Target, the sulfurtransferase complex subunit TusB from Archaea: MKTILFLNKLDPQAISLAEALREKGEEVDAVLIQDAVYLALRGGRYSADVERAVENGVRFYLLENDVEKRGIRHKLTADPELVDYDALVELLLREDRRVLNL

Starting antibody Fv, with heavy chain (HC) and light chain (LC): VH: QVQLVQSGGEVKKPGASVKVSCKASGYTGDVQLFSWVRQAPGQGLEWMGWIFPILGTTKYAQKVQGRVSMTIDTHTSTANMELRSLRSDDTAVYYCAKHTFGDNPDGGAHEMGVWGQGTTVTVSS VL: DVVMTQSPLSLPVTLGQPASISCRSSQSDLDDDDNDNLSWFQQRPGQSPRRLIYKVSNRASGVPDRFSGSGSGTDFTLKISRVEAEDVGVYYCMQRIQTESTFGGGTKVEIK

Backbone model:
Amino acid sequence: MKTILFLNKLDPQAISLAEALREKGEEVDAVLIQDAVYLALRGGRYSADVERAVENGVRFYLLENDVEKRGIRHKLTADPELVDYDALVELLLREDRRVLNL
Amino acid sequence: QVQLVQSGGEVKKPGASVKVSCKASGYTGDVQLFSWVRQAPGQGLEWMGWIFPILGTTKYAQKVQGRVSMTIDTHTSTANMELRSLRSDDTAVYYCAKHTFGDNPDGGAHEMGVWGQGTTVTVSS
Amino acid sequence: DVVMTQSPLSLPVTLGQPASISCRSSQSDLDDDDNDNLSWFQQRPGQSPRRLIYKVSNRASGVPDRFSGSGSGTDFTLKISRVEAEDVGVYYCMQRIQTESTFGGGTKVEIK
Repeated sequence: MKTILFLNKLDPQAISLAEALREKGEEVDAVLIQDAVYLALRGGRYSADVERAVENGVRFYLLENDVEKRGIRHKLTADPELVDYDALVELLLREDRRVLNL
Repeated sequence: QVQLVQSGGEVKKPGASVKVSCKASGYTGDVQLFSWVRQAPGQGLEWMGWIFPILGTTKYAQKVQGRVSMTIDTHTSTANMELRSLRSDDTAVYYCAKHTFGDNPDGGAHEMGVWGQGTTVTVSS
Repeated sequence: DVVMTQSPLSLPVTLGQPASISCRSSQSDLDDDDNDNLSWFQQRPGQSPRRLIYKVSNRASGVPDRFSGSGSGTDFTLKISRVEAEDVGVYYCMQRIQTESTFGGGTKVEIK
């Protein structure tokens, strides 16, 4: 199973869900937009959780516009992939996976 | 299952505008992407563009760029397509289609997995 | 601009016999899965289009296994192993590149 976790708010419980899905052998992509991009803030409250999730195979994609608007481009942990609008839409349109909005 | 129901057919004169609506019912989730496709009489399908409401973004086919606006009312789950400065070669059946994101019982994300019934727009002098 | 060329434009077939429809794209688009974002749609007379095949070779839910897709790069094929009366209609390929979709011109399948 391939799963995209789509987050548009700061909800750290999504990281726990992502890791639980990885433990079941799923491929997991976490797509962060709006305030959810703060989950990946280096030295932030949840940075250790994000780093652990990446070590467990969760891939993080952040909307570049939201990162730039918040001034955190150079303050991100775990080297997430930054995507523009078109790349994000292409990611969501990849077939054979489900999208869960948290 | 998601169903898409479109507004009724319209007859317009050249230079006018038309707005076609497309209401989604059933389970739709918060992540939605709607596409518009038209088909001139006796002709093939032509993609017009999409709207992705949660990001507030659209993409339009170059052929209609500048004349088309796509919007959505998320309260009513209704997508709207407005085509301005109508010409006779805009006569077509206009379809809305919704992308499925694997949140339905059938699984899998499918581009244009659900289609509306179509709306006939006739542009004549 | 992407151009999708289908052949034949009209395909009369005998019931129970195979049918084959070709689609050629002016551009190649391969994603991380080594599959193109190419889909096939069926439009029965008087009906809205319905998706048959996605990512070249995967059948959509509820599509009979007599439909199969193949191809890569710029050349793609839809096959119907044994044509049934309900298969009458127009078939379109569609390719998506950088979120823009382009349909082929269509192939009309009819019973002779």

The site runs from a helix bearing Tyr85, Val89, Leu92 and Leu93, through a charged loop around Glu95, to strands carrying Phe6, Val99 and Asn101. Antibody residues are marked HC or LC and numbered sequentially along each chain; unmarked residues are the target's. All structures and binding changes here come from a model's predictions, not from measurement. Each trial is compared with the incumbent, the best design so far.

In trial 1, HC valine 31 to leucine with HC phenylalanine 101 to leucine is a predicted non-event for binding. HC Leu31 rests on Phe6 and Asn101, as valine does. HC Leu101 only grazes Leu92 and Leu93, whereas the ring lies against Leu92 and Val99. Neither is kept.

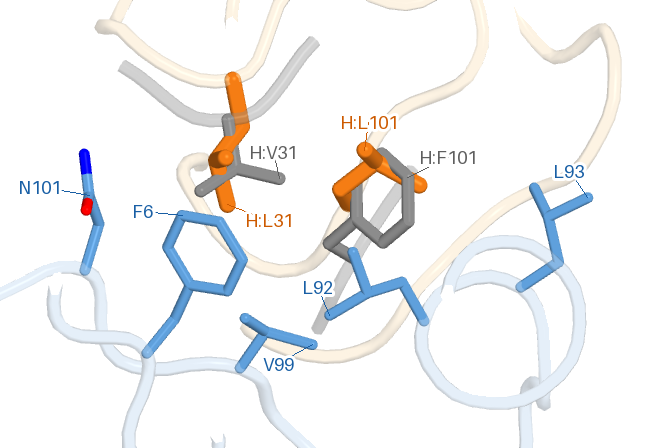
HC valine 31 and phenylalanine 101 to leucine near Phe6, Leu92 and Val99, with old side chains gray, new ones orange and target residues blue. Here and below, any dashes link polar atoms that lie close in one sampled model; a bond that most other predictions lack is treated as absent in the text.

In trial 2, HC phenylalanine 101 to histidine with LC arginine 96 to isoleucine is expected to lower affinity sharply. The model cannot place this variant reliably. The pair makes a hydrophobic contact more polar and removes LC Arg96's salt bridge to Glu90, and either could matter.

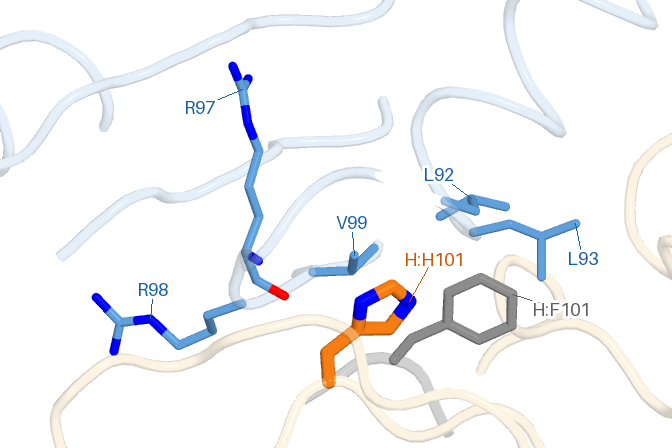
HC phenylalanine 101 to histidine, with Leu92, Leu93 and Val99.

Trial 3's variant, HC histidine 99 to threonine with HC histidine 110 to glycine, is predicted to bind about as tightly as the incumbent. Packing on Leu93 and a hydrogen bond to Glu95, respectively, fade to glancing contacts, suggesting that neither is essential. The incumbent stays.

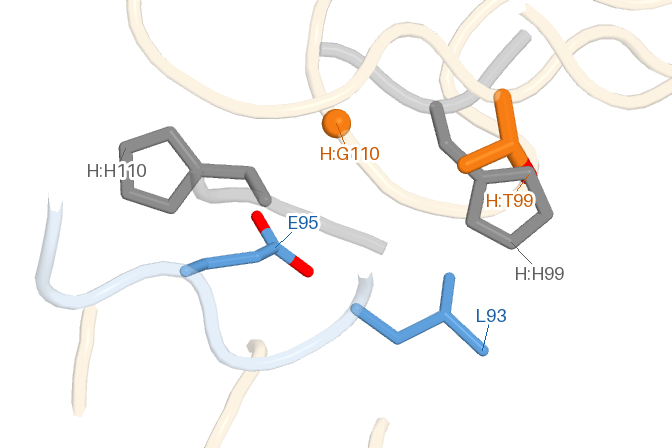
HC histidine 99 to threonine and histidine 110 to glycine, with Leu93 and Glu95.

In trial 4, HC aspartate 103 to leucine with LC arginine 96 to tryptophan is a large predicted loss, with no dependable pose. HC Asp103 only brushes Val99, while LC Arg96 engages Glu90 and Leu93. Losing that arginine is the likelier cause, as in trial 2, though it is never changed alone.

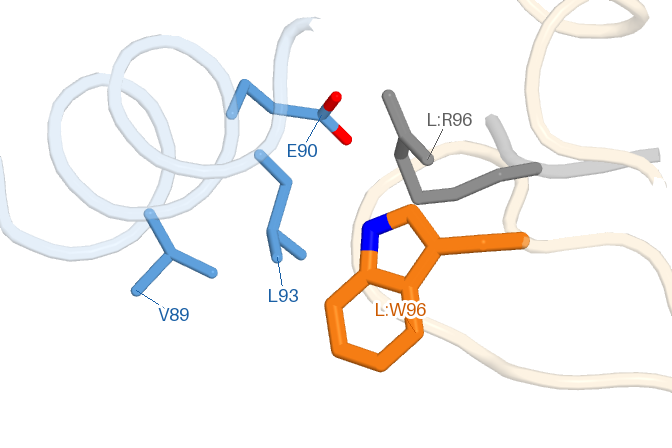
LC arginine 96 to tryptophan, with Val89, Glu90 and Leu93.

In trial 5, HC leucine 55 to threonine with LC asparagine 37 to tyrosine is expected to raise affinity. The smaller HC Thr55 keeps Tyr85 but releases Ile33 and Leu88, and HC Phe52 picks up Leu88. LC Tyr37 lies against Arg94, where asparagine merely skims Glu90; an aromatic ring suits arginine's long, flat-tipped side chain. LC Arg96 trades its salt bridge for a hydrogen bond to the Leu93 backbone, so that bridge appears dispensable. Both substitutions carry forward.

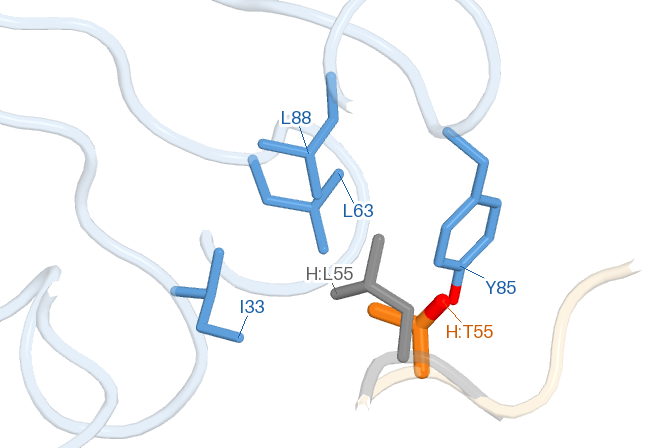
HC leucine 55 to threonine, with Ile33, Tyr85 and Leu88.

Trial 6's variant, HC threonine 57 to serine with HC alanine 109 to tyrosine, is predicted to bind more tightly than the incumbent. HC Ser57 preserves the contact with Tyr85. Where alanine hardly reaches the target, HC Tyr109 spreads along Glu95 through Arg98 and hydrogen bonds to the Arg97 and Arg98 backbone. LC Tyr37 also gains a hydrogen bond to the Arg94 backbone. Fuller coverage of the loop plausibly helps, and both substitutions are kept.

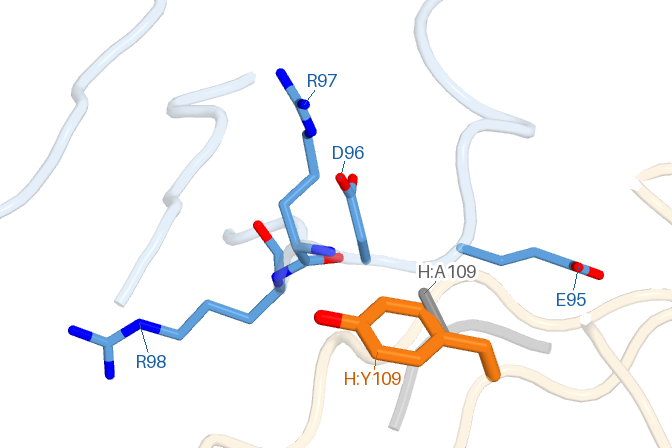
HC alanine 109 to tyrosine, with Glu95, Asp96, Arg97 and Arg98.

In trial 7, HC valine 31 to leucine with HC aspartate 103 to tyrosine is a predicted gain. HC Leu31 holds Phe6 and Asn101 but drops valine's contact with Val99. HC Tyr103 settles against Arg98, replacing faint contacts with Val99 and Leu100. This new ring-on-arginine pairing is a likely contributor, though it is not tested separately. The pair joins the incumbent.

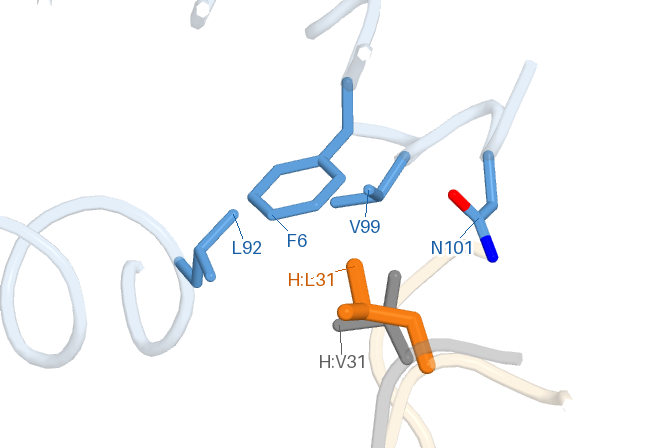
HC valine 31 to leucine, with Phe6, Val99 and Asn101.

In trial 8, HC glycine 102 to aspartate with LC glutamine 98 to glycine is expected to leave affinity intact. HC Gly102 skims Arg97 through Val99, yet aspartate finds no lasting partner despite those arginines. LC Gly98 gives up most of glutamine's contact with Glu90, apparently at little cost. Neither is adopted.

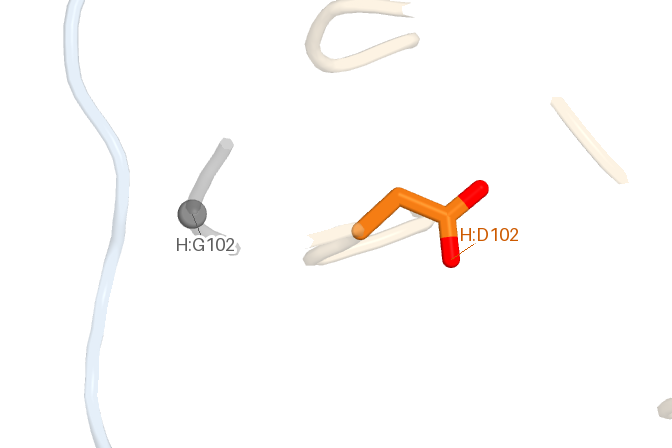
HC glycine 102 to aspartate, with the old binder laid onto the new pose and no target residue close enough to draw.

Trial 9's variant, HC threonine 55 to valine with LC tyrosine 37 to serine, is predicted to bind far less tightly than the incumbent. HC Val55 is close to threonine in shape and still meets Tyr85. LC Ser37 loses both the packing and the backbone hydrogen bond at Arg94, making the missing tyrosine the more probable cause.

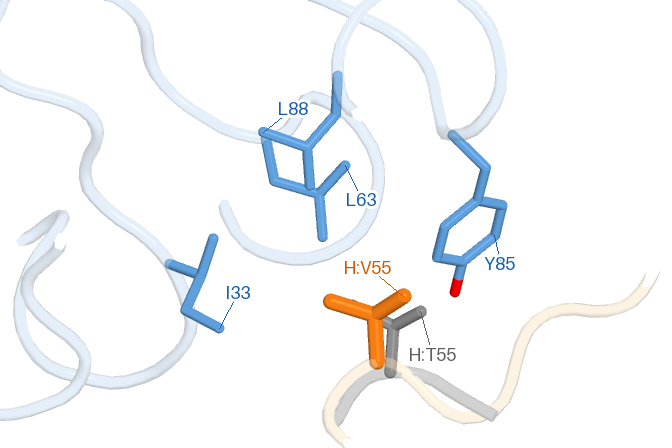
HC threonine 55 to valine, with Ile33, Tyr85 and Leu88.

In trial 10, HC asparagine 104 to glycine with HC histidine 110 to glycine makes no real difference to predicted binding. Neither position holds the target steadily before or after, so there seems little to lose, although HC Tyr109 stops packing on Arg97. The incumbent stands.

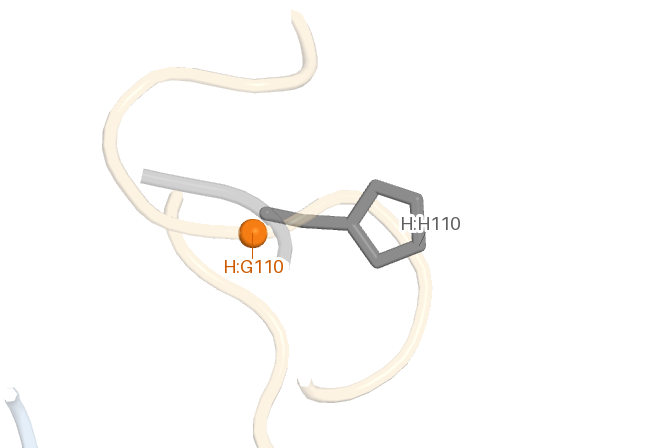
HC histidine 110 to glycine, with no target residue close enough to draw.

In trial 11, HC threonine 100 to asparagine with HC glycine 102 to aspartate is expected to leave affinity about the same. HC position 100 has no stable contact in either form, and HC Asp102 only brushes Val99 and Asn101. With no firm interaction added, neither is kept.

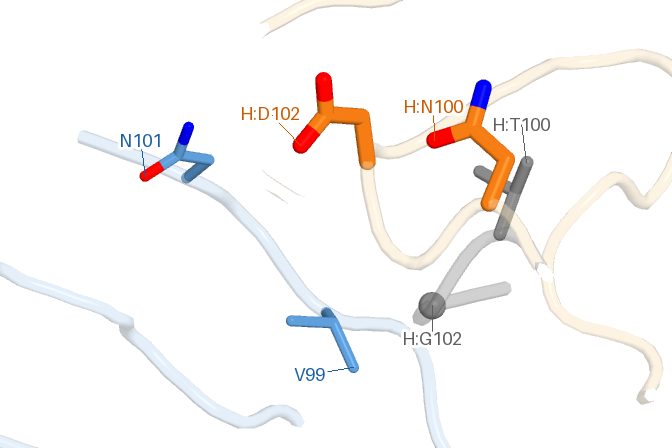
HC threonine 100 to asparagine and glycine 102 to aspartate near Val99 and Asn101, with the old binder laid onto the new pose.

Trial 12's variant, HC glycine 102 to aspartate with HC asparagine 104 to glycine, is predicted to bind less tightly than the incumbent. Neither new residue engages the target, and HC Tyr109 slips off Glu95. Each substitution is tolerated in other pairings, so the contacts do not fully explain this; together they may reshape the antibody loop.

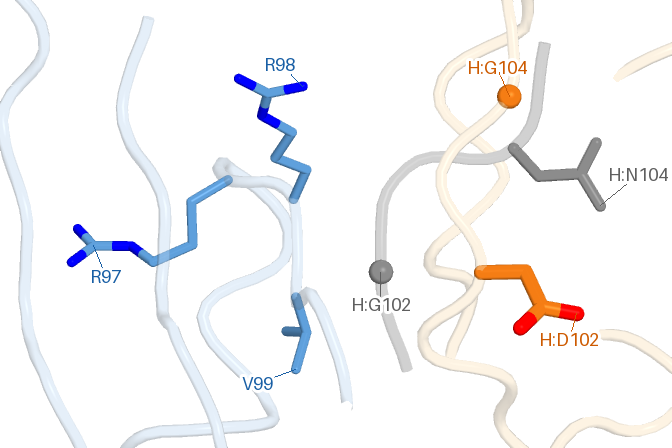
HC glycine 102 to aspartate and asparagine 104 to glycine, with Arg97, Arg98 and Val99.

In trial 13, HC tyrosine 109 to arginine with LC glutamine 98 to histidine is a predicted draw. HC Arg109 retains only Glu95, giving up Asp96 and Arg97, while LC His98 adds a hydrogen bond to Glu90. A salt bridge to Arg94 passes from LC Asp33 to LC Asp32. The changes may offset each other, or the tyrosine may matter less than its contacts suggest. The incumbent remains.

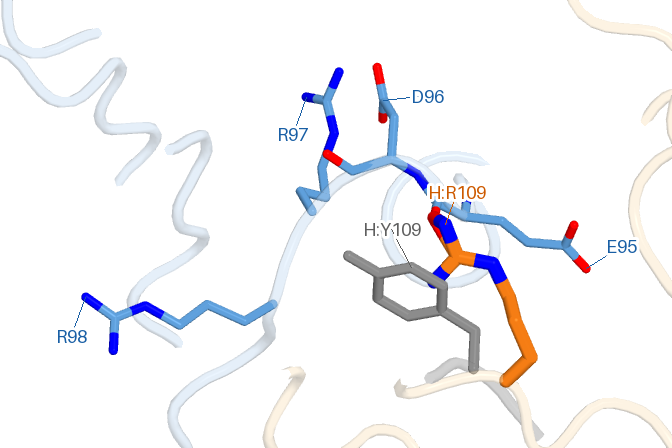
HC tyrosine 109 to arginine, with Glu95, Asp96, Arg97 and Arg98.

In trial 14, HC tryptophan 50 to valine with HC threonine 55 to tyrosine is expected to lower affinity greatly. HC Tyr55 keeps Tyr85 and reaches Gln34, Leu63 and Asp66, hydrogen bonding to the last. But HC Val50 loses tryptophan's hold on Val89, HC Leu33 also leaves Val89, and HC Phe101 leaves Leu93. New contacts at the rim seemingly cannot repay a loosened hydrophobic center.

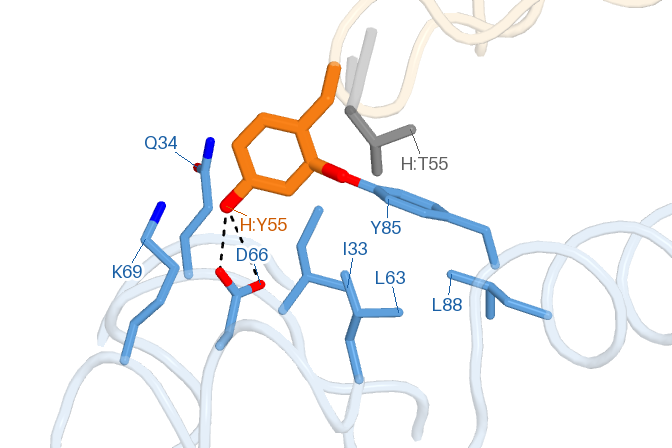
HC threonine 55 to tyrosine, with Gln34, Leu63, Asp66 and Tyr85.

Trial 15's variant, HC leucine 31 to isoleucine with HC glycine 102 to tyrosine, is predicted to bind more weakly than the incumbent. HC Ile31 keeps Phe6 and Asn101, while HC Tyr102 forms no steady contact in place of glycine's light ones. Other contacts appear, including a backbone hydrogen bond between HC Phe101 and Val99, so the contacts leave this outcome unexplained.

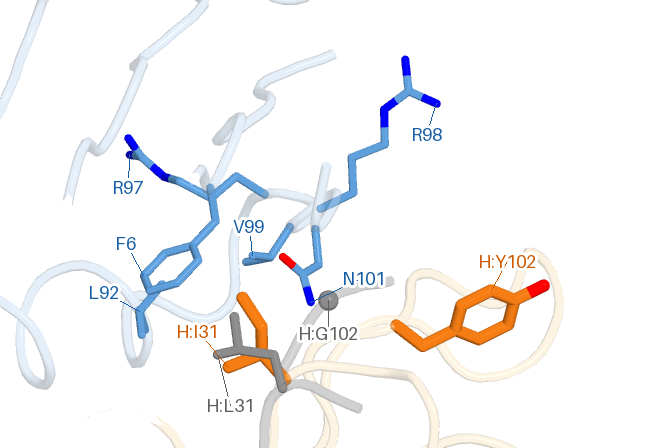
HC leucine 31 to isoleucine and glycine 102 to tyrosine, with Phe6, Val99 and Asn101.

In trial 16, HC phenylalanine 52 to valine with LC tyrosine 37 to tryptophan is a large predicted loss, and the pose becomes unreliable. Valine is probably too short to cover Leu88, Val89 and Leu92, and tryptophan may not reproduce tyrosine's fit at Arg94. Either could be responsible.

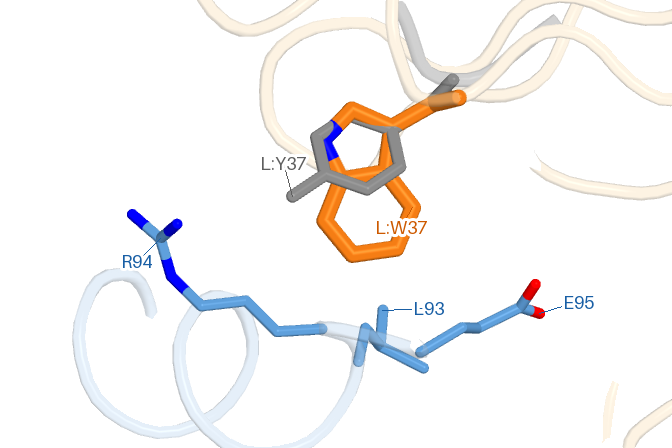
LC tyrosine 37 to tryptophan, with Leu93, Arg94 and Glu95.

The best design comes from trial 7 and carries HC Leu31, Thr55, Ser57, Tyr103 and Tyr109 with LC Tyr37. Its interface is confidently modelled, and its predicted binding is far better than the start's.

Final sequences: VH: QVQLVQSGGEVKKPGASVKVSCKASGYTGDLQLFSWVRQAPGQGLEWMGWIFPITGSTKYAQKVQGRVSMTIDTHTSTANMELRSLRSDDTAVYYCAKHTFGYNPDGGYHEMGVWGQGTTVTVSS VL: DVVMTQSPLSLPVTLGQPASISCRSSQSDLDDDDNDYLSWFQQRPGQSPRRLIYKVSNRASGVPDRFSGSGSGTDFTLKISRVEAEDVGVYYCMQRIQTESTFGGGTKVEIK

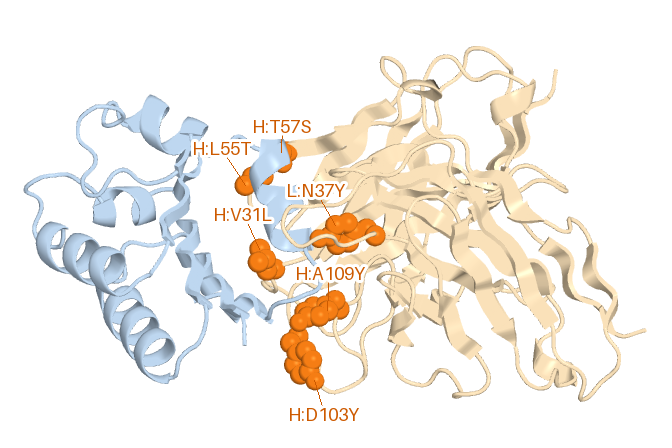
The final complex, with the target pale blue, the binder pale orange and side chains that differ from the start as orange spheres.

The predictions favor a hydrophobic center with tyrosines around the target's charged loop. HC Trp50, Phe52 and Phe101, with HC Leu33, cover Leu88, Val89, Leu92 and Leu93. Aliphatic HC Leu31 and Ile54 cover Phe6, and small side chains at HC 55 and 57 suffice against Tyr85. Along the loop, the favored design sets LC Tyr37 on Arg94, HC Tyr103 on Arg98 and the more replaceable HC Tyr109 on Glu95 through Arg97. LC Arg96 hydrogen bonds to the Leu93 backbone, while complementary charges pair LC Asp31 and Asp33 with Arg94 and HC Lys59 with Asp86.

The predictions argue against shrinking HC Trp50 or Phe52 and against replacing LC Tyr37 or Arg96, although each warning rests on paired substitutions. They give no reason to add charge or bulk at HC Gly102, and show little to gain from the changes tried at HC 100, 104 and 110.